Side-chain swaps in an antibody Fv against a Mesorhizobium KTSC domain-containing protein

The binder covers a patch of strands and loops, with one helix residue, on a KTSC domain-containing protein from an unclassified Mesorhizobium. This surface mixes basic and acidic side chains with several aromatic rings. All structures and binding effects here are computed, not measured, and may be mistaken.

Target sequence: MPSTLIRRTEYDPDKRILSVWLVTSGKRYEFEDVPPETFAAFRSAFAKGRYFNSHIRNQFRYRRSDS

Starting Fv: VH: EVQLVQSGAEVKKPGESLKISCKGSGYSFTSYWIGWVRQMPGKGLEWMGIIYPGNSNTRYSPSFQGQVTISADKSISTAYLQWSSLKASDTAMYYCAREKNIGLKYDFYDYWGQGTLVTVSS VL: QSVLTQPPSVSGAPGQRVTISCTGSSSNIGPDQHVHWYQQLPGTAPKLLIYGDDKRASGVPDRFSGSKSGTSASLAITGLQSEDEADYYCQSYDVSLRALVFGGGTKLTVL

Backbone model:
């Protein structure tokens, strides 16, 4: 089984920012303009790493932070 | 082979509208961001904005917000740059480029269109 | 003025080494803000040369190299050849502007 890609997630529905902490980098990635329905689908996904790679990663502008 | 083929040169007058195109082939068009870059005569490269054709997510440079419209038609693998009213200062070469992401770490333009020269003069 | 600062021109003789600097700030060059380099030959579109500070794009000779230190980056060209005459641009992402930014460009002349 591959390692869990995602350590933690947070969603700010007012700013529509989805924060994802990746296991390999230890960094927080803030994805911008993420619709609430996308977050709901992501949270409910059986394979969160697969959902992230298919529907989040590379589909929204993002920035990295240390927090 | 990845290619970005842009529409031909344009000669326009101030106040006219214009829509130029960038057609992608040889890759999954809806899976990569397409950016637009302006180069005024004798000047450097300026980032204008970017679009993800898969969902039409668009981001503009603050310098170009409200000045142009970036759009895409994924059914024909084409991105567009559009002006509602051209100015003489819009005279420039316009490039489209495909953005590649590696590991959410590196984001860079790996393939570029050939450019579209837009000349706006009275 | 460009957010990333490059010298307007540099020159060198065939066979020599030249460097091109790209100076930014903590909002656009740093541990998490990487620098990419593009070569634009006269009358042509830009071409990716270096990505991720120091990684050569496919087909780029190893006499081209990149580096990053603090809030600055550098492109080095050794064994200078006449076909290296071009404009060179650095590019990064600026987190404050939430935008990609290019350097002003450097014209390389081979004497």
């Amino acid at each position: 089984m591959p390692s869990t890609l995602i350590r933690r997630t947070e969603y700010d529905p007012d700013k529509r920012i989805l924060s994802v902490w990746l296991v390999t980098s230890g960094k927080r990635y803030e994805f911008e303009d993420v619709p609430p329905e996308t977050f709901a689908a992501f949270r409910s996904a059986f394979a969160k790493g697969r959902y992230f790679n298919s529907h989040i990663r590379n589909q929204f502008r993002y920035r990295r932070s240390d927090s | 082979e990845v290619q970005l083929v842009q529409s031909g040169a344009e000669v326009k007058k101030p106040g006219e509208s214009l829509k130029i195109s960038c057609k992608g082939s040889g890759y999954s068009f809806t899976s990569y961001w397409i950016g637009w870059v302006r180069q005024m005569p004798g000047k450097g490269l300026e980032w204008m904005g970017i679009i993800y054709p898969g969902n039409s997510n668009t981001r503009y440079s603050p310098s170009f917000q409200g000045q142009v419209t970036i759009s895409a038609d994924k059914s024909i693998s084409t991105a567009y740059l559009q002006w509602s009213s051209l100015k003489a200062s819009d005279t420039a070469m316009y490039y489209c480029a495909r953005e590649k992401n590696i590991g959410l770490k590196y984001d860079f333009y790996d393939y570029w269109g050939q450019g579209t020269l837009v000349t706006v003069s009275s | 003025q460009s957010v990333l600062t490059q010298p307007p021109s540099v020159s060198g003789a065939p066979g020599q080494r030249v460097t091109i600097s790209c100076t930014g700030s903590s909002s656009n060059i740093g541990p998490d803000q990487h620098v990419h380099w593009y070569q634009q030959l006269p009358g042509t579109a830009p071409k990716l040369l270096i990505y991720g500070d120091d990684k050569r794009a496919s087909g780029v000779p190893d006499r081209f190299s990149g580096s990053k230190s603090g809030t600055s980056a550098s492109l080095a060209i050794t064994g200078l050849q006449s076909e290296d005459e071009a404009d060179y641009y650095c590019q990064s992402y600026d987190v404050s502007l939430r935008a990609l930014v290019f350097g002003g460009g450097t014209k390389l002349t081979v004497l």

Binder residues are marked heavy-chain or light-chain, and numbering runs sequentially along each chain rather than by an antibody scheme. At the start, the heavy-chain loops lie along target R57 to R64, while light-chain residues reach target K27, E32 and R64. Each variant is made from and compared with the baseline, the best design so far.

Variant 1. Heavy-chain W33→E replaces a CDR-H1 tryptophan that lies against target Q59, F60 and R61 and hydrogen-bonds to the backbone of N58. The variant scores far below the baseline and has no reliable bound structure. Glutamate probably cannot stand in for the broad ring or its hydrogen-bond donor.

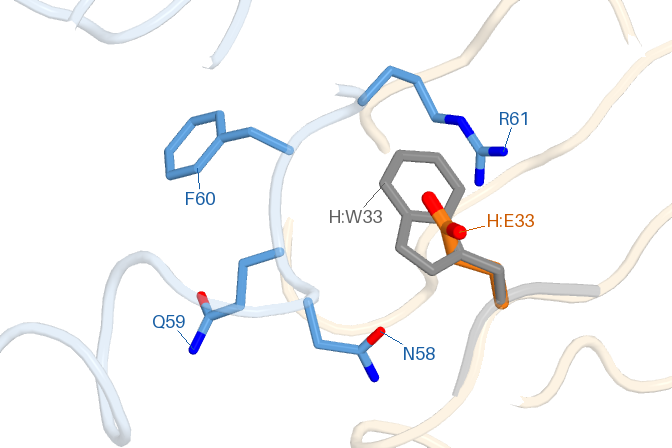
Heavy-chain W33→E laid onto the baseline pose, with the old side chain gray, the new one orange and target N58, Q59, F60 and R61 blue. Each close-up shows one of several predicted models, with close polar atoms joined by dashes; only those that persist from model to model count as bonds in the text.

Variant 2. Heavy-chain Y52→L and G103→M come with light-chain Y93→F. The old residues respectively rest on target Q59, graze R57 and graze Y62. The combination ranks much lower. Its placement on the target is uncertain, and no single swap can be blamed.

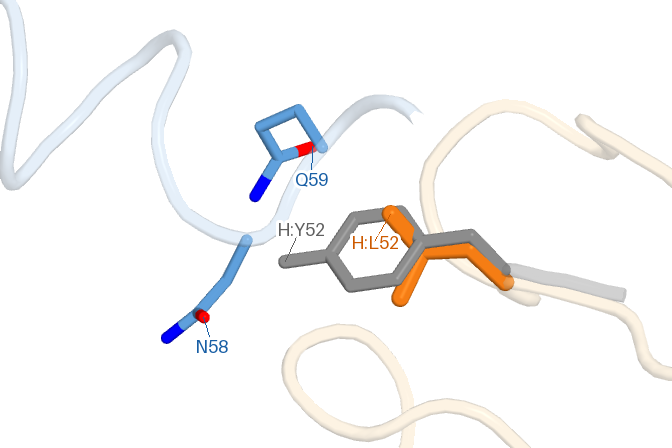
Heavy-chain Y52→L beside target N58 and Q59.

Variant 3. Heavy-chain I50→W and N101→A accompany light-chain R98→K. The isoleucine touches target R61, the asparagine meets N58 and hydrogen-bonds to Y62, and the arginine pairs with E32. Together the swaps are predicted to diminish binding sharply. No dependable complex emerges, so crowding and lost polar contacts remain only possible causes.

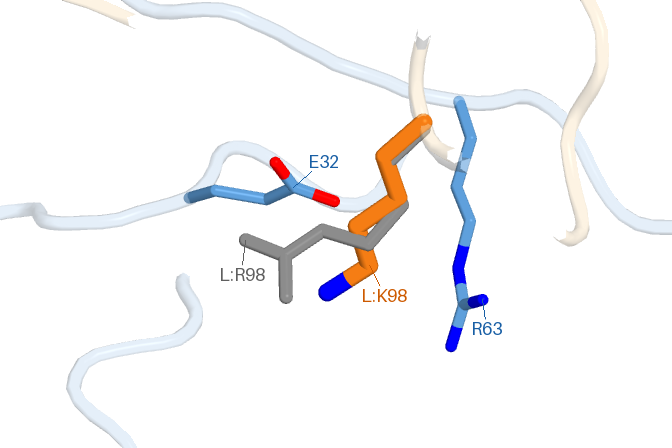
Light-chain R98→K laid onto the baseline pose, with target E32 and R63.

Variant 4. Heavy-chain N57→Y changes a CDR-H2 asparagine that hydrogen-bonds to the backbone of target Q59. It falls far below the baseline, and its contacts cannot be assigned. A bulky ring may not fit where a short amide approaches the target's main chain.

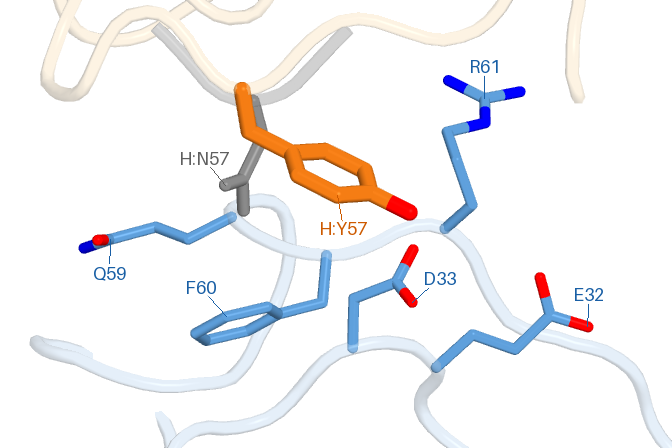
Heavy-chain N57→Y laid onto the baseline pose, with target E32, D33, Q59, F60 and R61.

Variant 5. Heavy-chain Y52→A, N55→S and R59→S all shorten CDR-H2 side chains. The first two positions contact target Q59, while the arginine forms salt bridges with target E32 and D33 and leans on R61. The variant ranks far lower, with no settled binding mode. It plausibly removes too much of this loop's contact at once.

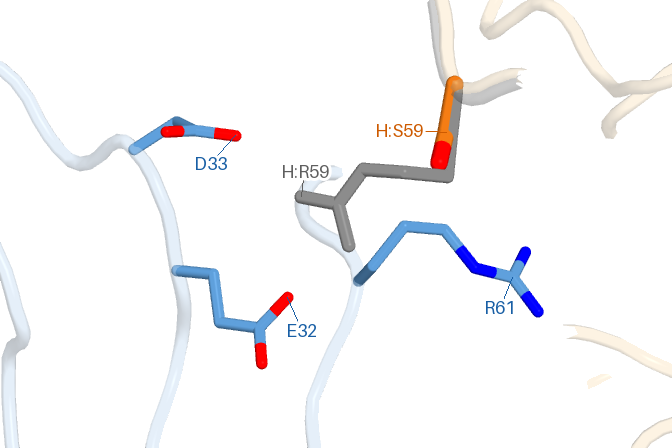
Heavy-chain R59→S laid onto the baseline pose, with target E32, D33 and R61.

Variant 6. Heavy-chain E99→L, K100→D and K105→E alter the charges of CDR-H3. Heavy-chain E99 pairs with target R61, K100 has no consistent partner, and the K105 backbone hydrogen-bonds to target R64. Predicted binding drops steeply. The modelled complex is too uncertain to show which change matters.

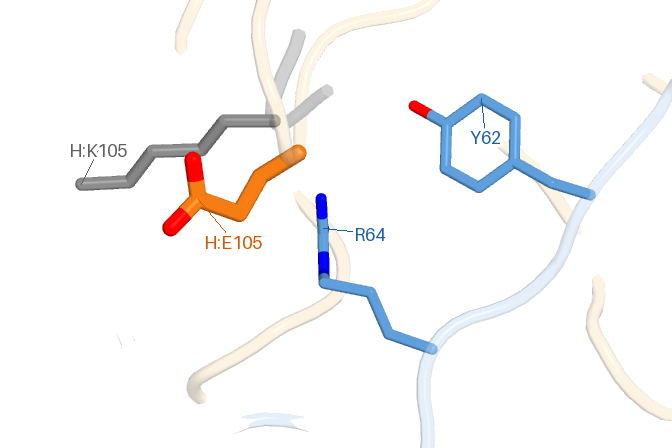
Heavy-chain K105→E laid onto the baseline pose, with target Y62 and R64.

Variant 7. Heavy-chain Y52→W enlarges the CDR-H2 ring that rests on target Q59. This variant scores far below the baseline and lacks a trustworthy placement. The site may suit the size of tyrosine, although the leucine and alanine swaps come with other changes and cannot confirm that.

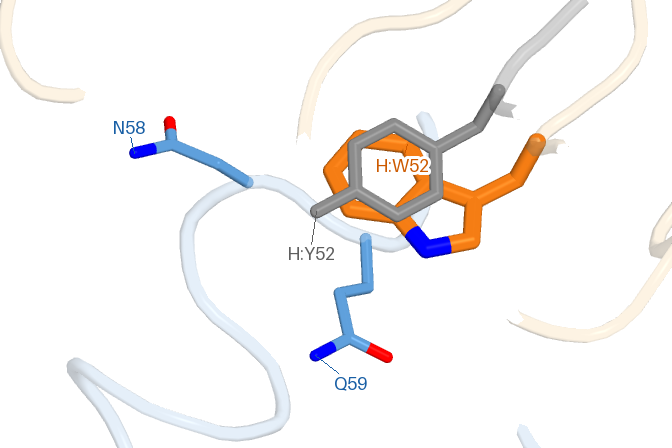
Heavy-chain Y52→W beside target N58 and Q59.

Variant 8. Light-chain P31→D replaces a CDR-L1 proline that has no lasting contact with the target. The swap ranks much lower, and the bound arrangement is unresolved. Contacts do not explain this result.

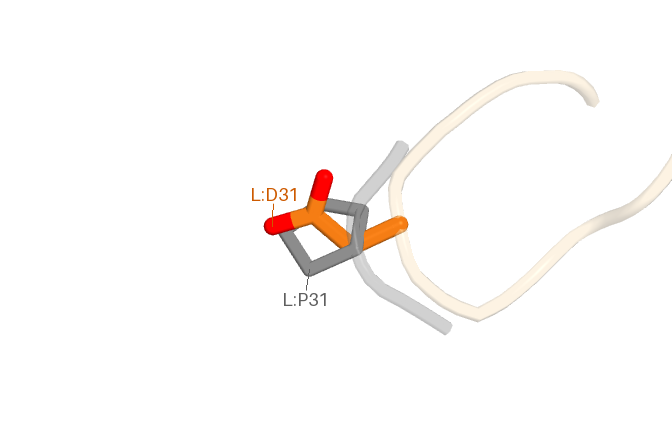
Light-chain P31→D, with no target residue close enough to draw.

Variant 9. Light-chain L100→D puts an acid in CDR-L3, where leucine only brushes target R61. It scores above the starting design and becomes the baseline. The aspartate forms a salt bridge with R61, likely a better use of a position so near a positive charge. Elsewhere, backbone hydrogen bonds to target R64 are lost, and heavy-chain K105 now lies against that arginine while its backbone bonds to target Y62.

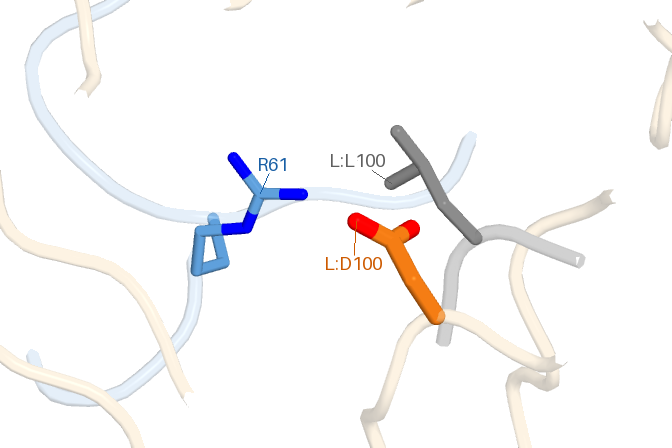
Light-chain L100→D beside target R61.

Variant 10. Heavy-chain K105→E reverses the charge of the lysine that sits against target R64 and bonds through its backbone to Y62. The swap is predicted to boost binding and is carried forward. The backbones of heavy-chain E105 and light-chain D32 now hydrogen-bond to target R64, though D32 loses a salt bridge with it. Relief of repulsion between positive charges may help in this setting.

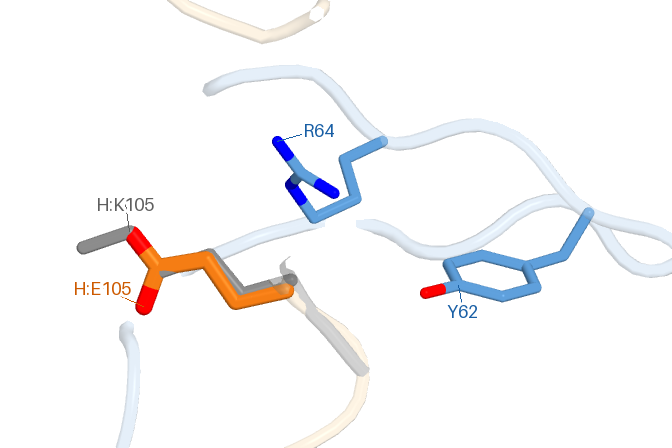
Heavy-chain K105→E beside target Y62 and R64.

Variant 11. Heavy-chain D107→E lengthens a CDR-H3 acid that touches and hydrogen-bonds to target Y62. The variant ranks higher and takes over as the baseline. Glutamate keeps those contacts and adds a salt bridge with target R64, probably thanks to its extra reach. Heavy-chain N101 gains a hydrogen bond to target N58 and heavy-chain E105 pairs with target K27, while heavy-chain L104 leaves target F31.

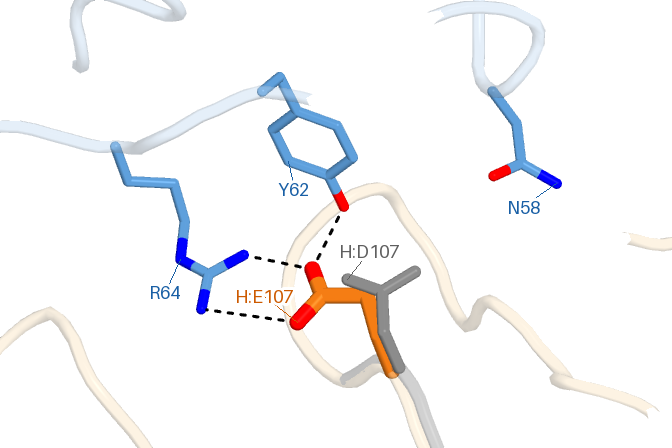
Heavy-chain D107→E among target N58, Y62 and R64.

Variant 12. Heavy-chain R59→N replaces the arginine that bridges target E32 and D33 and leans on R61. The result is far below the baseline. Asparagine still touches R61, but both salt bridges disappear, which suggests that the acidic pair needs a long, positive partner.

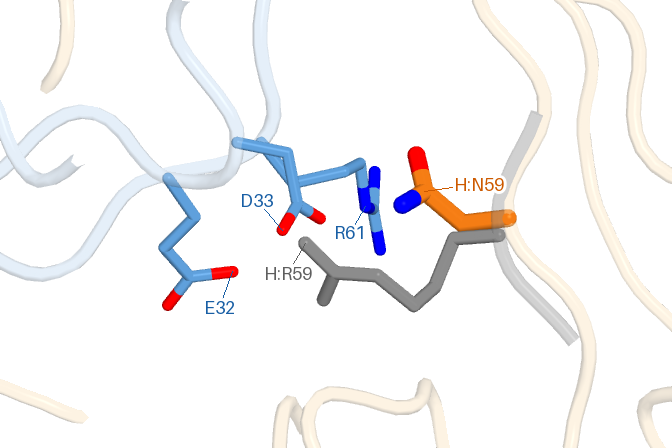
Heavy-chain R59→N with target E32, D33 and R61.

Variant 13. Light-chain D100→Y exchanges the acid paired with target R61 for an aromatic ring. It ranks lower, so the aspartate stays. Tyrosine hydrogen-bonds to R61, light-chain R98 gains a salt bridge with target E32, and heavy-chain N101 loses its hydrogen bond to target N58. A neutral hydroxyl seems a poorer partner here than a carboxylate.

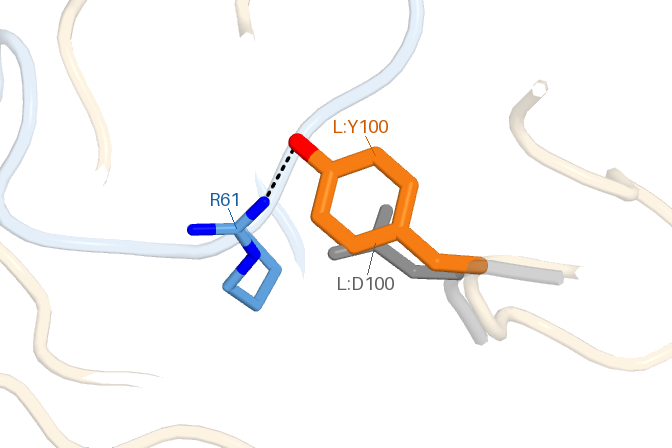
Light-chain D100→Y beside target R61.

Variant 14. Heavy-chain I50→L moves the branch point of a CDR-H2 side chain that touches target R61. The swap is predicted to diminish binding and is dropped. Leucine touches R61 as well, so the contacts leave the difference unexplained.

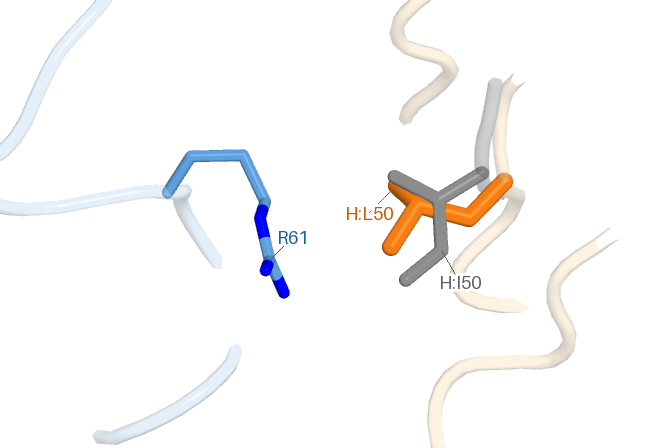
Heavy-chain I50→L beside target R61.

Variant 15. Light-chain Y93→F removes the hydroxyl from a CDR-L3 tyrosine that, in this baseline, hydrogen-bonds to target E32. The variant ranks far lower. Phenylalanine makes no persistent contact, and light-chain D100 loses its salt bridge with target R61, although light-chain R98 gains one with E32. The hydroxyl may both engage the target and hold the neighbouring polar network in place.

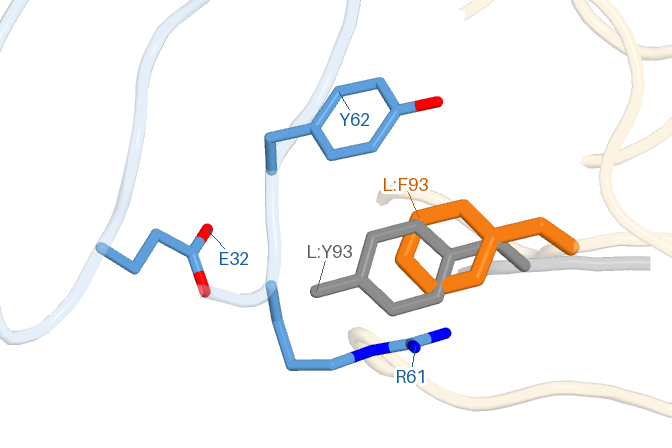
Light-chain Y93→F with target E32, R61 and Y62.

Variant 16. Heavy-chain I50→E and E99→Y join light-chain D100→W around target R61, which the isoleucine touches and both acids pair with. The set scores far below the baseline. The new glutamate forms a salt bridge with R61 and the tyrosine touches and hydrogen-bonds to it, but the tryptophan hardly reaches it. One relocated acid may not make up for two replaced by bulky rings, though the effects cannot be separated.

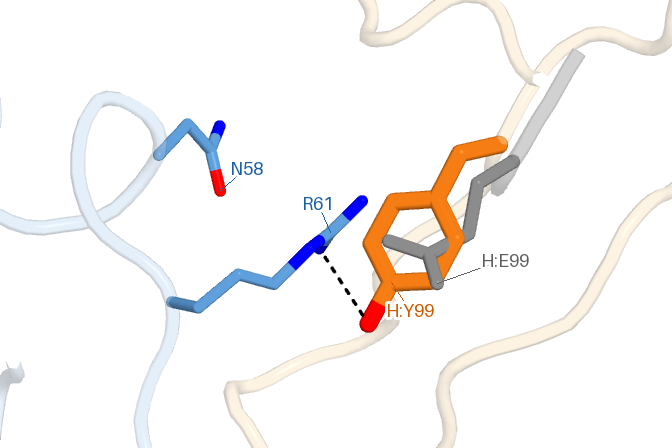
Heavy-chain E99→Y with target N58 and R61.

Variant 17. Heavy-chain E99→L and E105→K come with light-chain P31→D. Heavy-chain E99 pairs with target R61, E105 pairs with target K27 and bonds through its backbone to R64, and the proline has no regular partner. The combination ranks higher and becomes the baseline. The leucine lies against R61, the restored lysine lies against R64 despite their like charges, and the aspartate makes no lasting contact. Heavy-chain E107 moves its salt bridge from target R64 to R61 and loses its hydrogen bond to Y62, while light-chain D32 pairs with R64. Target R61 also loses heavy-chain I50 and gains light-chain Y93. This exchange of partners may compensate for the removed acids, but no single swap earns the credit. Heavy-chain L99 and light-chain D31 both appear in much lower-ranked variants earlier, so context probably matters.

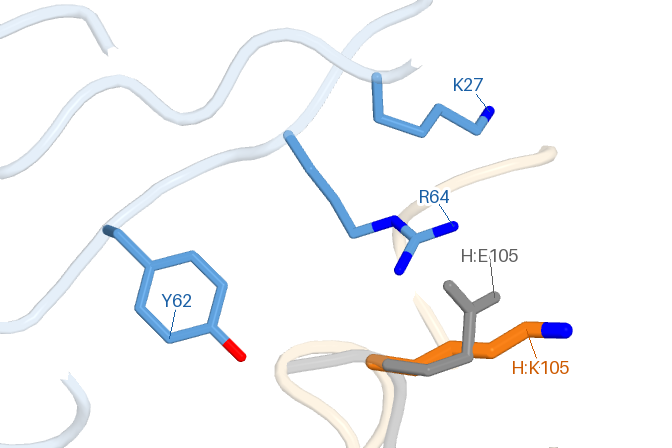
Heavy-chain E105→K with target K27, Y62 and R64.

Variant 17 is the best design of the series and ranks far above the start, with a confidently predicted interface. It carries heavy-chain E99→L and D107→E and light-chain P31→D and L100→D, while heavy-chain position 105 is back to lysine.

Final Fv: VH: EVQLVQSGAEVKKPGESLKISCKGSGYSFTSYWIGWVRQMPGKGLEWMGIIYPGNSNTRYSPSFQGQVTISADKSISTAYLQWSSLKASDTAMYYCARLKNIGLKYEFYDYWGQGTLVTVSS VL: QSVLTQPPSVSGAPGQRVTISCTGSSSNIGDDQHVHWYQQLPGTAPKLLIYGDDKRASGVPDRFSGSKSGTSASLAITGLQSEDEADYYCQSYDVSLRADVFGGGTKLTVL

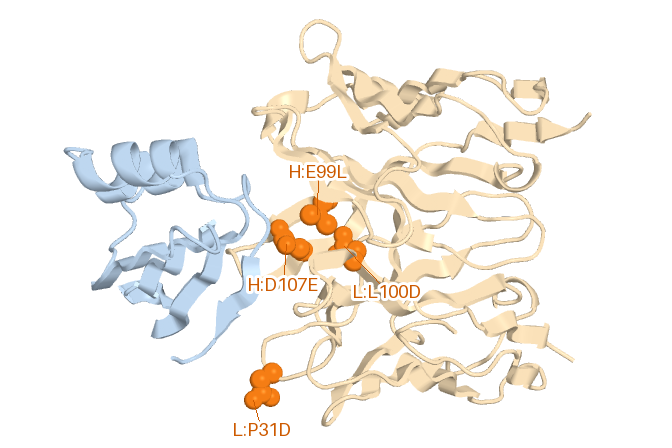
The whole final complex, with the target pale blue, the binder pale orange and side chains that differ from the start as orange spheres.

The predictions favor a binder that gives target R61 and R64 acidic partners while answering target E32 and D33 with a base. In the best design, light-chain D100 and heavy-chain E107 pair with R61, light-chain D32 pairs with K27 and R64, and heavy-chain R59 spans the acidic pair. Single swaps support aspartate over leucine or tyrosine at light-chain 100, the longer acid at heavy-chain 107, arginine at heavy-chain 59, and the hydroxyl of light-chain Y93.

Along target N58 to R61, the predictions favor the rings of heavy-chain W33 and Y52, the small amide of heavy-chain N57, and isoleucine over leucine at heavy-chain 50. Heavy-chain L104 supplies a hydrophobic contact with target Y29, F52, R57 and Y62, though no variant tests it. The changes to avoid are an acid at heavy-chain 33, extra bulk beside target Q59, and loss of the arginine or hydroxyl that meets target E32. Preferences at heavy-chain 99 and 105 and light-chain 31 appear to depend on the other residues present, so these positions are best judged in combination.